User: The target is a bacterial protein containing the nickel-binding C-terminal domain of the transcription factor NikR.

Target sequence: MEERAVGVIAIIIRDRSETANLVNETLAPFADMIIGRMGLPYHERNLNLITLMVDATTDRIGALTGKIGMIEGVTVKSTLAKL

Starting antibody Fv: VH: EVQLVESGGGLVQPGGSLRLSCAASGFTLSDAAMNWVRQAPGKGLEWVGEILPSENTVTTHYAESVKGRFTISRDDSKNSLYLQMNSLKTEDTAVYYCARLVYPVPDSEKYPQPEAPWGQGTTVTVSS VL: DIVMTQTPLSLSVTPGQPASISCKSSQSLDQSGQPTNLNWVLQKPGQSPQRLIYEVSKRDSGVPDRFSGSGSGTDFTLKISRVEAEDVGVYYCMQLGLGATFGQGTKLEIK

Computed backbone of the complex, before any changes:
């Protein structure tokens, strides 16, 4: 039995447009689990901020956060609720 | 009971092709990141590639040593994973395992870690 | 690619004695806000590999508490406090991220 969760994933991208492009490329395969998204280029601190709202199995969420989290200059955190 | 069973191994000449199958029971393959891992005779484990859990988009990643020659696919109606191997080399001789390799969620204390099964392996021999 | 380097490649241990296996990655496996996906996998003689430790230090179901994992950054360790005969096999560290890579394996034998 596969656990499902809904939640919010926060992505903080330091410093470079190349990193933001790689994050977006890495997210593309997961588009079908993303039910909402907000992005903010925060030039004052040289950051890009992305918030994702997701509905997926825990395996899919783990794959998304695990792959994004391995990108240098990226912080990923999430808050999940069980269904 | 969670189980993976590989099949399709055999003897093939260099330059040939072979298709491996992996039948899953006890869980839904499309919900899991599925992987092929190989082991050459007397050697260690080597990752071959993965197919990600997704509903609509097929996404795969491969080790550099097999990129362009091997293709991973999944048939959800048969709950089966496949490895198409083309342009085989003697270096591809190995036991091939299918396996579920798990990406943990954040806050893994609240969510049971899924089983990470491996199949029994199927042997591919590439020889003149 | 992330290279995983294990030492030693072979151990011969008297039953009841401790064993320690080191695994070093070519780059940090630390993730900000995420668990480190560093695993230990055991392949017993004539068997398929099986997961032993996940998330650096968490034991899989049915794994005895004499097995412990630790580490961070690039340096990880698997320890067996008292080696038993059923512990023989080849131990691999494995990272999973953008792809997966395994260490070379450490063969544990009983002396």
């Amino acid at each position: 039995m596969e656990e499902r969760a809904v939640g919010v994933i926060a992505i903080i991208i330091r410093d470079r447009s190349e990193t933001a492009n790689l994050v977006n490329e890495t997210l593309a395969p997961f588009a079908d689990m993303i039910i909402g998204r907000m992005g903010l280029p925060y030039h004052e601190r040289n950051l890009n901020l992305i918030t994702l709202m997701v509905d997926a199995t825990t395996d899919r969420i783990g794959a998304l956060t695990g792959k994004i989290g391995m990108i240098e200059g990226v912080t990923v955190k999430s808050t999940l609720a069980k269904l | 009971e969670v189980q993976l069973v590989e099949s399709g191994g055999g003897l093939v000449q260099p330059g040939g092709s072979l298709r491996l199958s992996c039948a899953a029971s006890g869980f839904t393959l499309s919900d899991a990141a599925m992987n092929w891992v190989r082991q050459a005779p007397g050697k260690g484990l080597e990752w071959v590639g993965e197919i990600l859990p997704s509903e609509n988009t097929v996404t795969t990643h491969y080790a550099e040593s097999v990129k362009g020659r091997f293709t991973i696919s999944r048939d959800d109606s048969k709950n089966s994973l496949y490895l198409q191997m083309n342009s085989l080399k003697t270096e591809d001789t190995a036991v091939y395992y299918c396996a579920r390799l798990v990406y943990p969620v954040p806050d893994s204390e609240k969510y049971p870690q899924p089983e990470a099964p491996w199949g029994q392996g199927t042997t591919v021999t590439v020889s003149s | 690619d992330i290279v995983m380097t294990q030492t030693p490649l072979s151990l011969s241990v008297t039953p009841g004695q401790p064993a320690s296996i080191s695994c070093k990655s070519s780059q940090s496996l630390d993730q900000s806000g995420q668990p480190t996906n560093l695993n230990w996998v055991l392949q017993k003689p004539g068997q398929s590999p099986q997961r032993l430790i996940y998330e650096v230090s968490k034991r899989d179901s049915g794994v005895p508490d004499r097995f412990s994992g630790s580490g961070s950054g690039t340096d990880f360790t698997l320890k067996i406090s008292r080696v038993e005969a059923e512990d023989v096999g080849v131990y691999y560290c494995m990272q999973l991220g953008l792809g997966a890579t395994f260490g070379q394996g450490t063969k544990l034998e009983i002396k």

Reply: Every structure and outcome here is a computed prediction, with no binding measurements behind it.

User: Number each chain sequentially, with H: for heavy, L: for light and no prefix for the target. Would H:S30D with H:V105T be worth keeping?

Reply: Not especially; predicted binding barely changes. Neither side chain at H:30 holds a steady contact. H:V105 grazes T58, I61, G62 and L80, while threonine makes no lasting contact. Both positions are peripheral in this pose, which may explain the tolerance. The starting design remains the current lead.

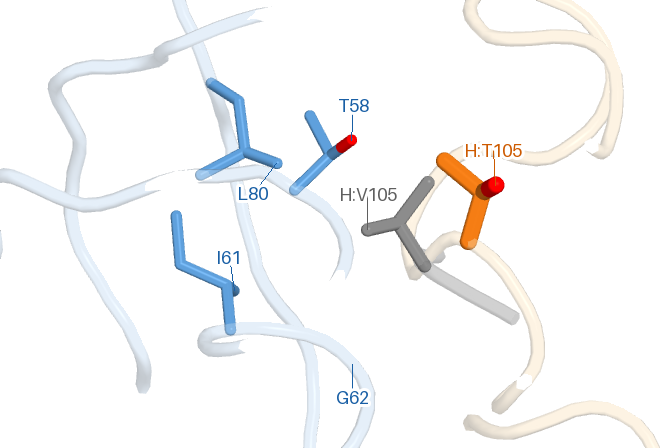
H:V105T is shown with the old side chain in gray, the new one in orange, and target residues T58, I61, G62 and L80 in blue. Here and below, any dashes link polar atoms that lie close in one sampled model; the text counts only contacts that most of the models share.

User: How would H:R100N change the interaction?

Reply: It likely wouldn't, according to the model. Arginine forms salt bridges with E2 and D59, whereas asparagine only brushes D59. New packing elsewhere, including H:P114 against D59, may compensate, or the bridges may contribute little. H:R100 stays.

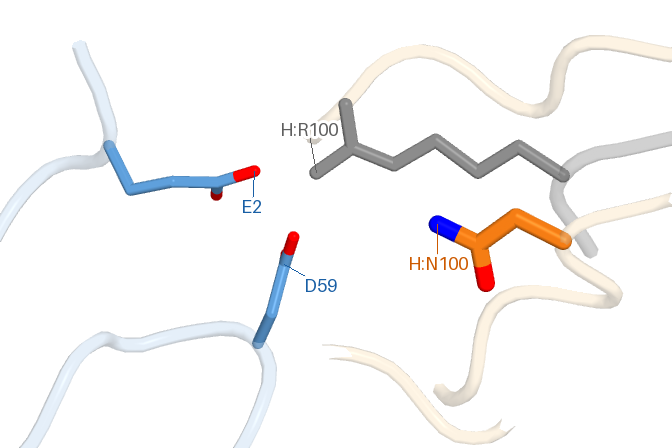
H:R100N is shown with target residues E2 and D59.

User: Would H:E55L tighten or loosen the grip?

Reply: Neither, in the prediction. Glutamate puts a negative charge near D32. Leucine removes it, keeps the backbone hydrogen bond to D32 and packs against D32 and R60. That looks favorable, so the contacts don't explain the flat result. The current lead stands.

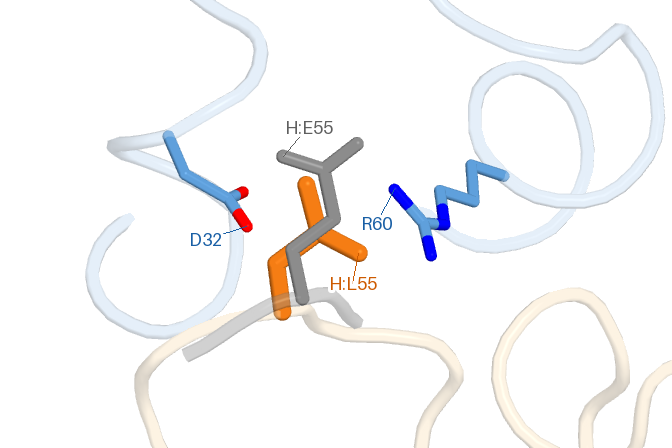
H:E55L appears beside target residues D32 and R60.

User: How's binding affected by H:Y111F?

Reply: Positively, as modelled. This CDR-H3 ring still rests on T58, L80 and K82, and now reaches A5. Dropping the hydroxyl plausibly suits the nonpolar surface of A5 and L80. H:V105 also gains packing on L80, although L:S32 loses its contacts with T75 and V76. This candidate becomes the current lead.

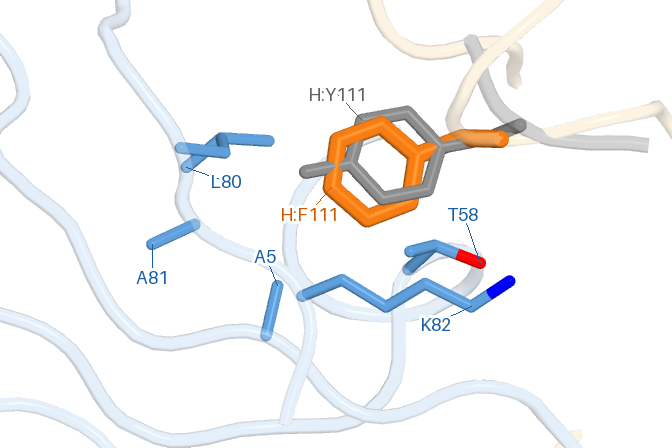
H:Y111F is shown among target residues A5, T58, L80, A81 and K82.

User: Is binding better after H:F111I with L:L98E, or not?

Reply: Not. It's predicted to be far worse. Isoleucine keeps T58, L80 and K82 but loses A5. In CDR-L3, L:L98 packs against K67 and M70 and hydrogen-bonds to K67 through its backbone; glutamate scarcely reaches K67, despite the opposite charge. Lost nonpolar packing may be responsible, but neither edit can be singled out. Both are dropped.

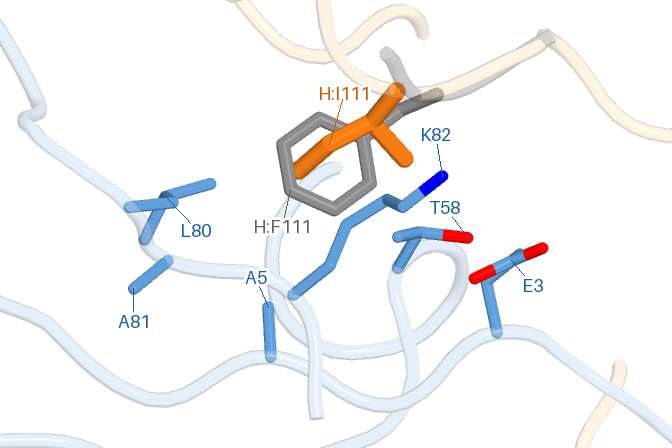
H:F111I is shown with target residues including A5, T58, L80 and K82.

User: If H:Y103S were adopted, would it be worth keeping?

Reply: No, predicted binding declines. This CDR-H3 tyrosine lies across G62, A63 and K67 on a target helix and hydrogen-bonds to K67. Serine retains only G62, suggesting that a hydroxyl needs the ring's reach and surface to be useful here. Tyrosine stays.

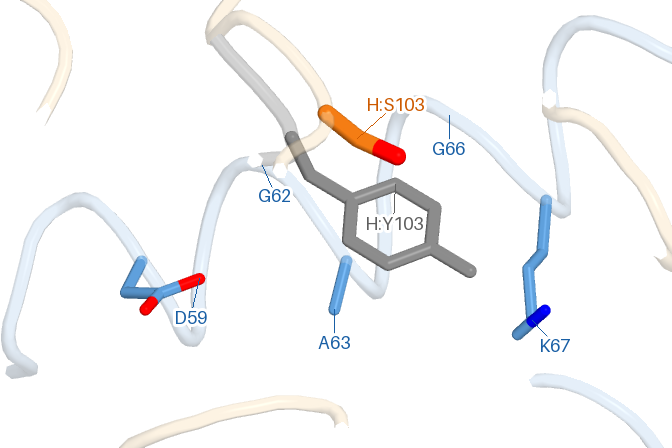
H:Y103S appears with target residues D59, G62, A63, G66 and K67.

User: How would H:P53A with H:E55P change the interaction?

Reply: They're predicted to strengthen it. In CDR-H2, alanine preserves the packing and backbone hydrogen bond that H:P53 makes with R60. H:P55 removes the like charge near D32 while only skimming D32 and R60, and the H:A33 backbone gains a hydrogen bond to D59. Since H:E55L also removes that charge without benefit, a change in loop shape from moving the proline may matter. Both edits enter the current lead, their separate contributions unknown.

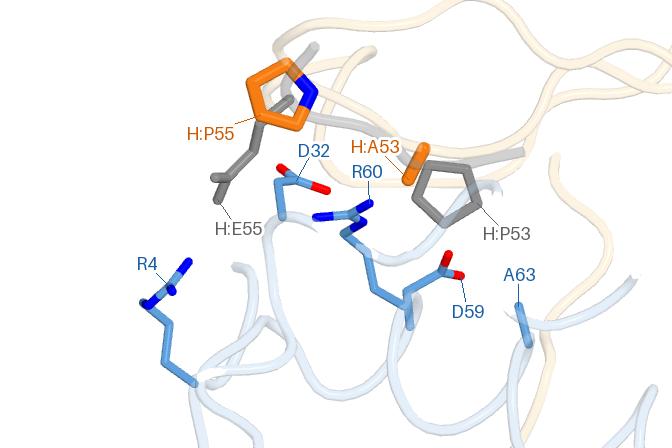
H:P53A and H:E55P are shown with target residues including D32, D59 and R60.

User: Would H:L52K tighten or loosen the grip?

Reply: Loosen it greatly, by prediction. In CDR-H2, H:L52 sits against F30 and K67. The lysine candidate cannot be placed reliably on the target, so its contacts are unknown. A positive charge would plausibly fit poorly between a hydrophobic ring and another lysine. Leucine is retained.

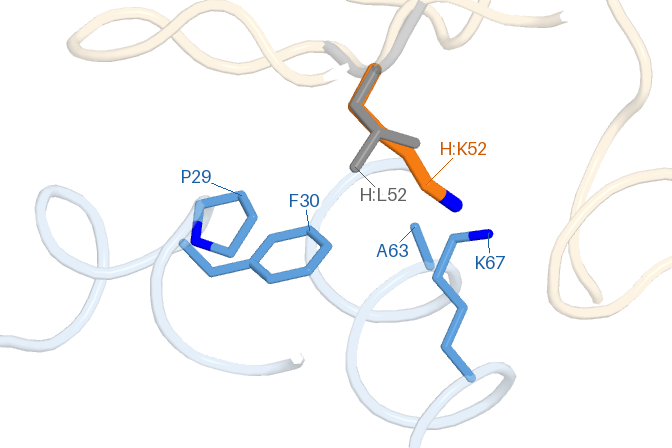
H:L52K is overlaid on the current lead's pose, with target residues P29, F30, A63 and K67.

User: How's binding affected by L:G97D with L:L98E?

Reply: Very negatively, in the model. L:D97 keeps glycine's backbone hydrogen bond to K67 and adds packing on M70. L:E98, however, loses leucine's packing and backbone bond to K67 and holds no steady contact. Suspicion again falls on L:L98E, though L:G97D could contribute. Neither is carried forward.

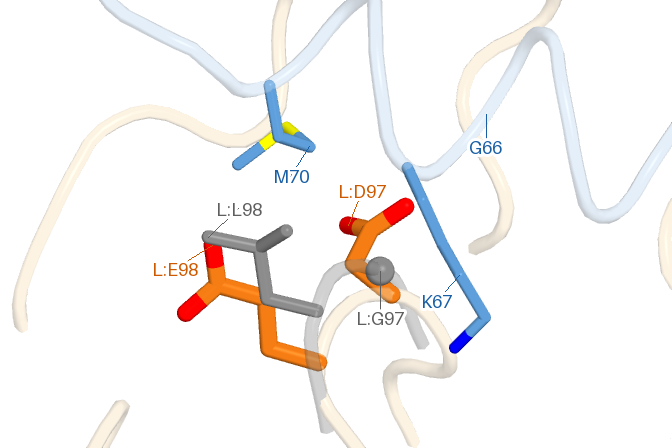
L:G97D and L:L98E appear with target residues G66, K67 and M70.

User: Is binding better after H:Y103V with L:L98E?

Reply: No, it's expected to be much worse. Valine, like serine before it, keeps only G62 of tyrosine's contacts, and glutamate trades leucine's hold on K67 for a glancing touch. Stripping two partners from K67 may explain the large decline, but the edits' shares can't be separated. The current lead is unchanged.

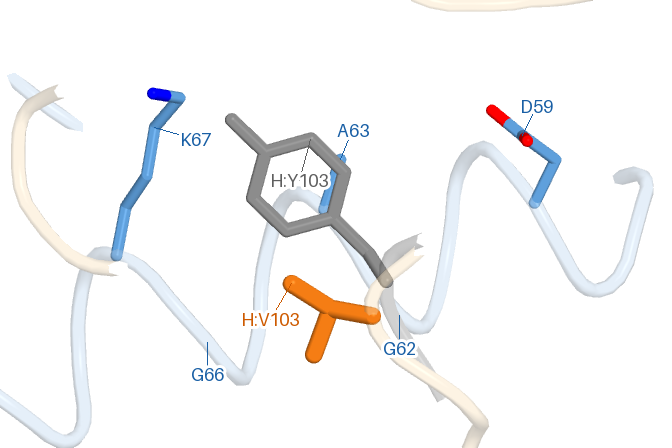
H:Y103V is shown with target residues D59, G62, A63, G66 and K67.

User: Would H:E50W be worth adopting?

Reply: No, computed binding falls sharply. H:E50 in CDR-H2 forms a salt bridge with K67. Tryptophan merely packs against that lysine, and H:L52 loses its own contact with it. This bridge seems more valuable than those of H:R100, although tryptophan's bulk could also be the problem. Glutamate stays.

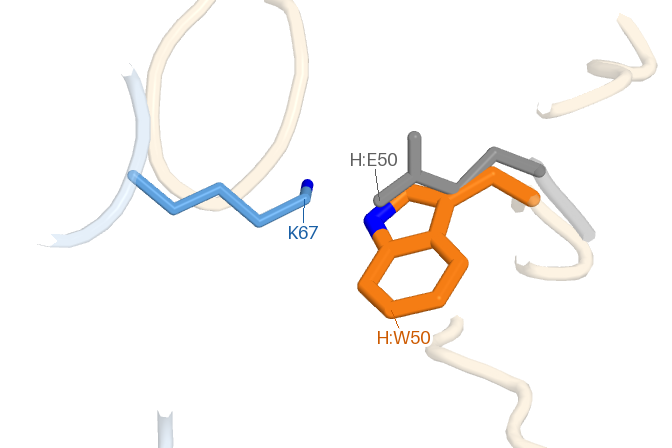
H:E50W is shown beside target residue K67.

User: How would H:N56Y with H:P104A change the interaction?

Reply: They would strengthen it, the model predicts. H:N56 hardly meets D32, whereas tyrosine packs against it. H:P104 grazes G62, and alanine grazes G62 and T65. Elsewhere, H:L52 gains P29, H:Y103 gains G66 and H:F111 gains A81, while H:L52 and L:G97 lose contacts with K67 and L:Q34 loses a hydrogen bond to T65. Broader packing may outweigh those losses, though neither edit can be credited alone. This candidate becomes the current lead.

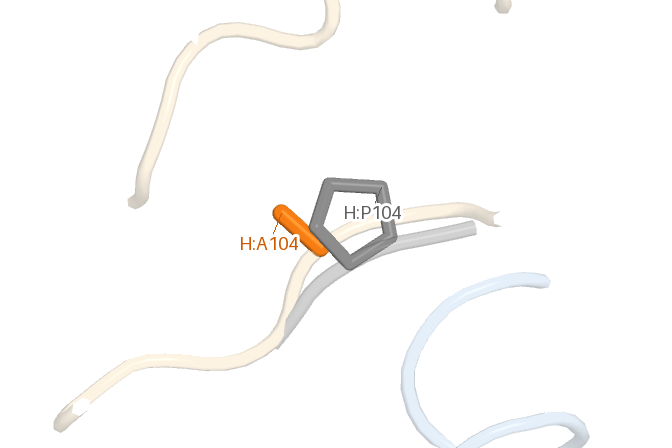
H:P104A is shown with no target residue near enough to be drawn.

User: Would L:S32Q with L:Q34L tighten or loosen the grip?

Reply: Loosen it, as predicted. In the current lead, CDR-L1 meets a target strand: the L:S32 backbone hydrogen-bonds to K77, while L:Q34 packs on K77 and bonds to the backbone and side chain of S78. Afterward, L:Q32 bonds to T75 and L:L34 rests on V76. Leucine's side chain cannot replace the S78 bonds, a plausible but unisolated cause. Both edits are set aside.

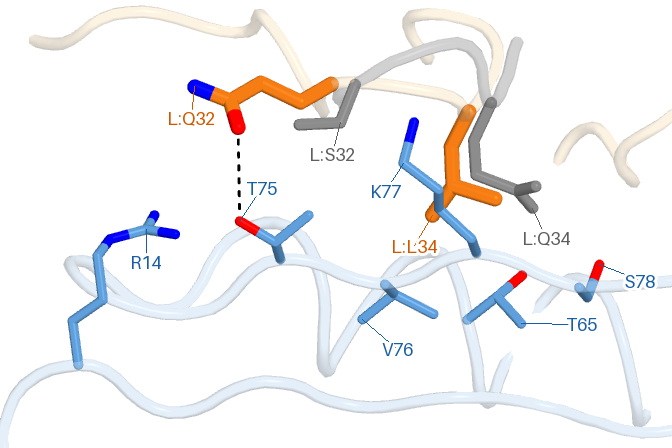
L:S32Q and L:Q34L appear with target residues including T75, V76, K77 and S78.

User: How's binding affected by L:Q34E?

Reply: It isn't, really, in the prediction. Glutamate preserves glutamine's two hydrogen bonds with S78 and its packing on K77, and adds packing on V76 and S78. This suggests that length and hydrogen bonding count for more than charge here. L:Q34 remains.

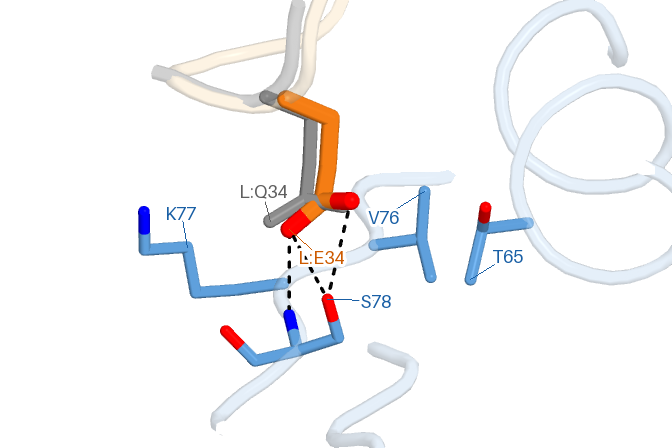
L:Q34E is shown with target residues T65, V76, K77 and S78.

User: Is binding better after L:S32T, or not?

Reply: Not better; predicted binding is about the same. Serine's backbone hydrogen bond to K77 gives way to faint contact with V76 and K77, so that bond appears dispensable. The current lead keeps serine.

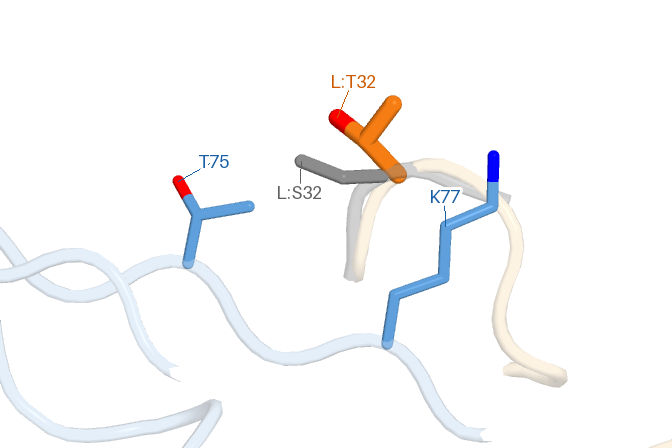
L:S32T appears with target residues T75 and K77.

User: Which candidate ranks highest overall?

Reply: The one carrying H:P53A, H:E55P, H:N56Y, H:P104A and H:Y111F. It is predicted to bind far better than the starting design, and its interface is modelled with confidence.

Its sequence: VH: EVQLVESGGGLVQPGGSLRLSCAASGFTLSDAAMNWVRQAPGKGLEWVGEILASPYTVTTHYAESVKGRFTISRDDSKNSLYLQMNSLKTEDTAVYYCARLVYAVPDSEKFPQPEAPWGQGTTVTVSS VL: DIVMTQTPLSLSVTPGQPASISCKSSQSLDQSGQPTNLNWVLQKPGQSPQRLIYEVSKRDSGVPDRFSGSGSGTDFTLKISRVEAEDVGVYYCMQLGLGATFGQGTKLEIK

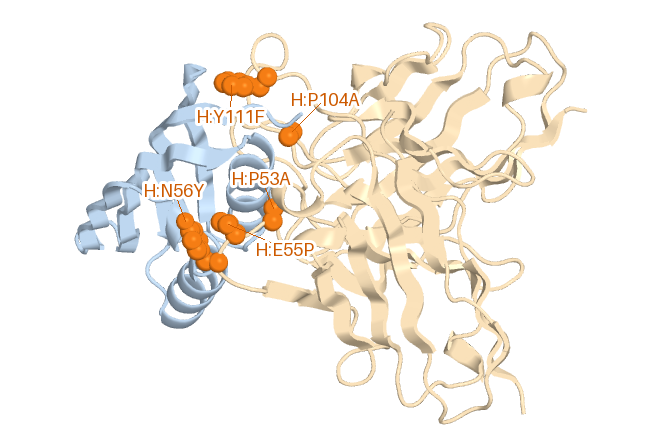
The whole complex is shown with the target in pale blue, the binder in pale orange and the side chains that differ from the start as orange spheres.

User: What does this target want from a binder?

Reply: The predictions favor surrounding K67 with an acid at H:50, a tyrosine at H:103 that covers the helix and offers a hydrogen bond, and a leucine at L:98 for nonpolar packing. They also favor a hydrophobic H:L52 against P29 and F30, and phenylalanine over tyrosine at H:111, near A5 and L80. H:A53 with H:P55, and H:Y56 with H:A104, are supported only as pairs. At L:34, glutamine or glutamate maintains the hydrogen bonds to S78, while H:R100N and L:S32T suggest that some other polar contacts are expendable.

The predictions argue against lysine at H:52, tryptophan at H:50 and small side chains at H:103. Leucine at L:34 and glutamate at L:98 are suspect too, although each appears only alongside other edits. A nearby target lysine seems too little reason to swap a well-packed leucine for an acid.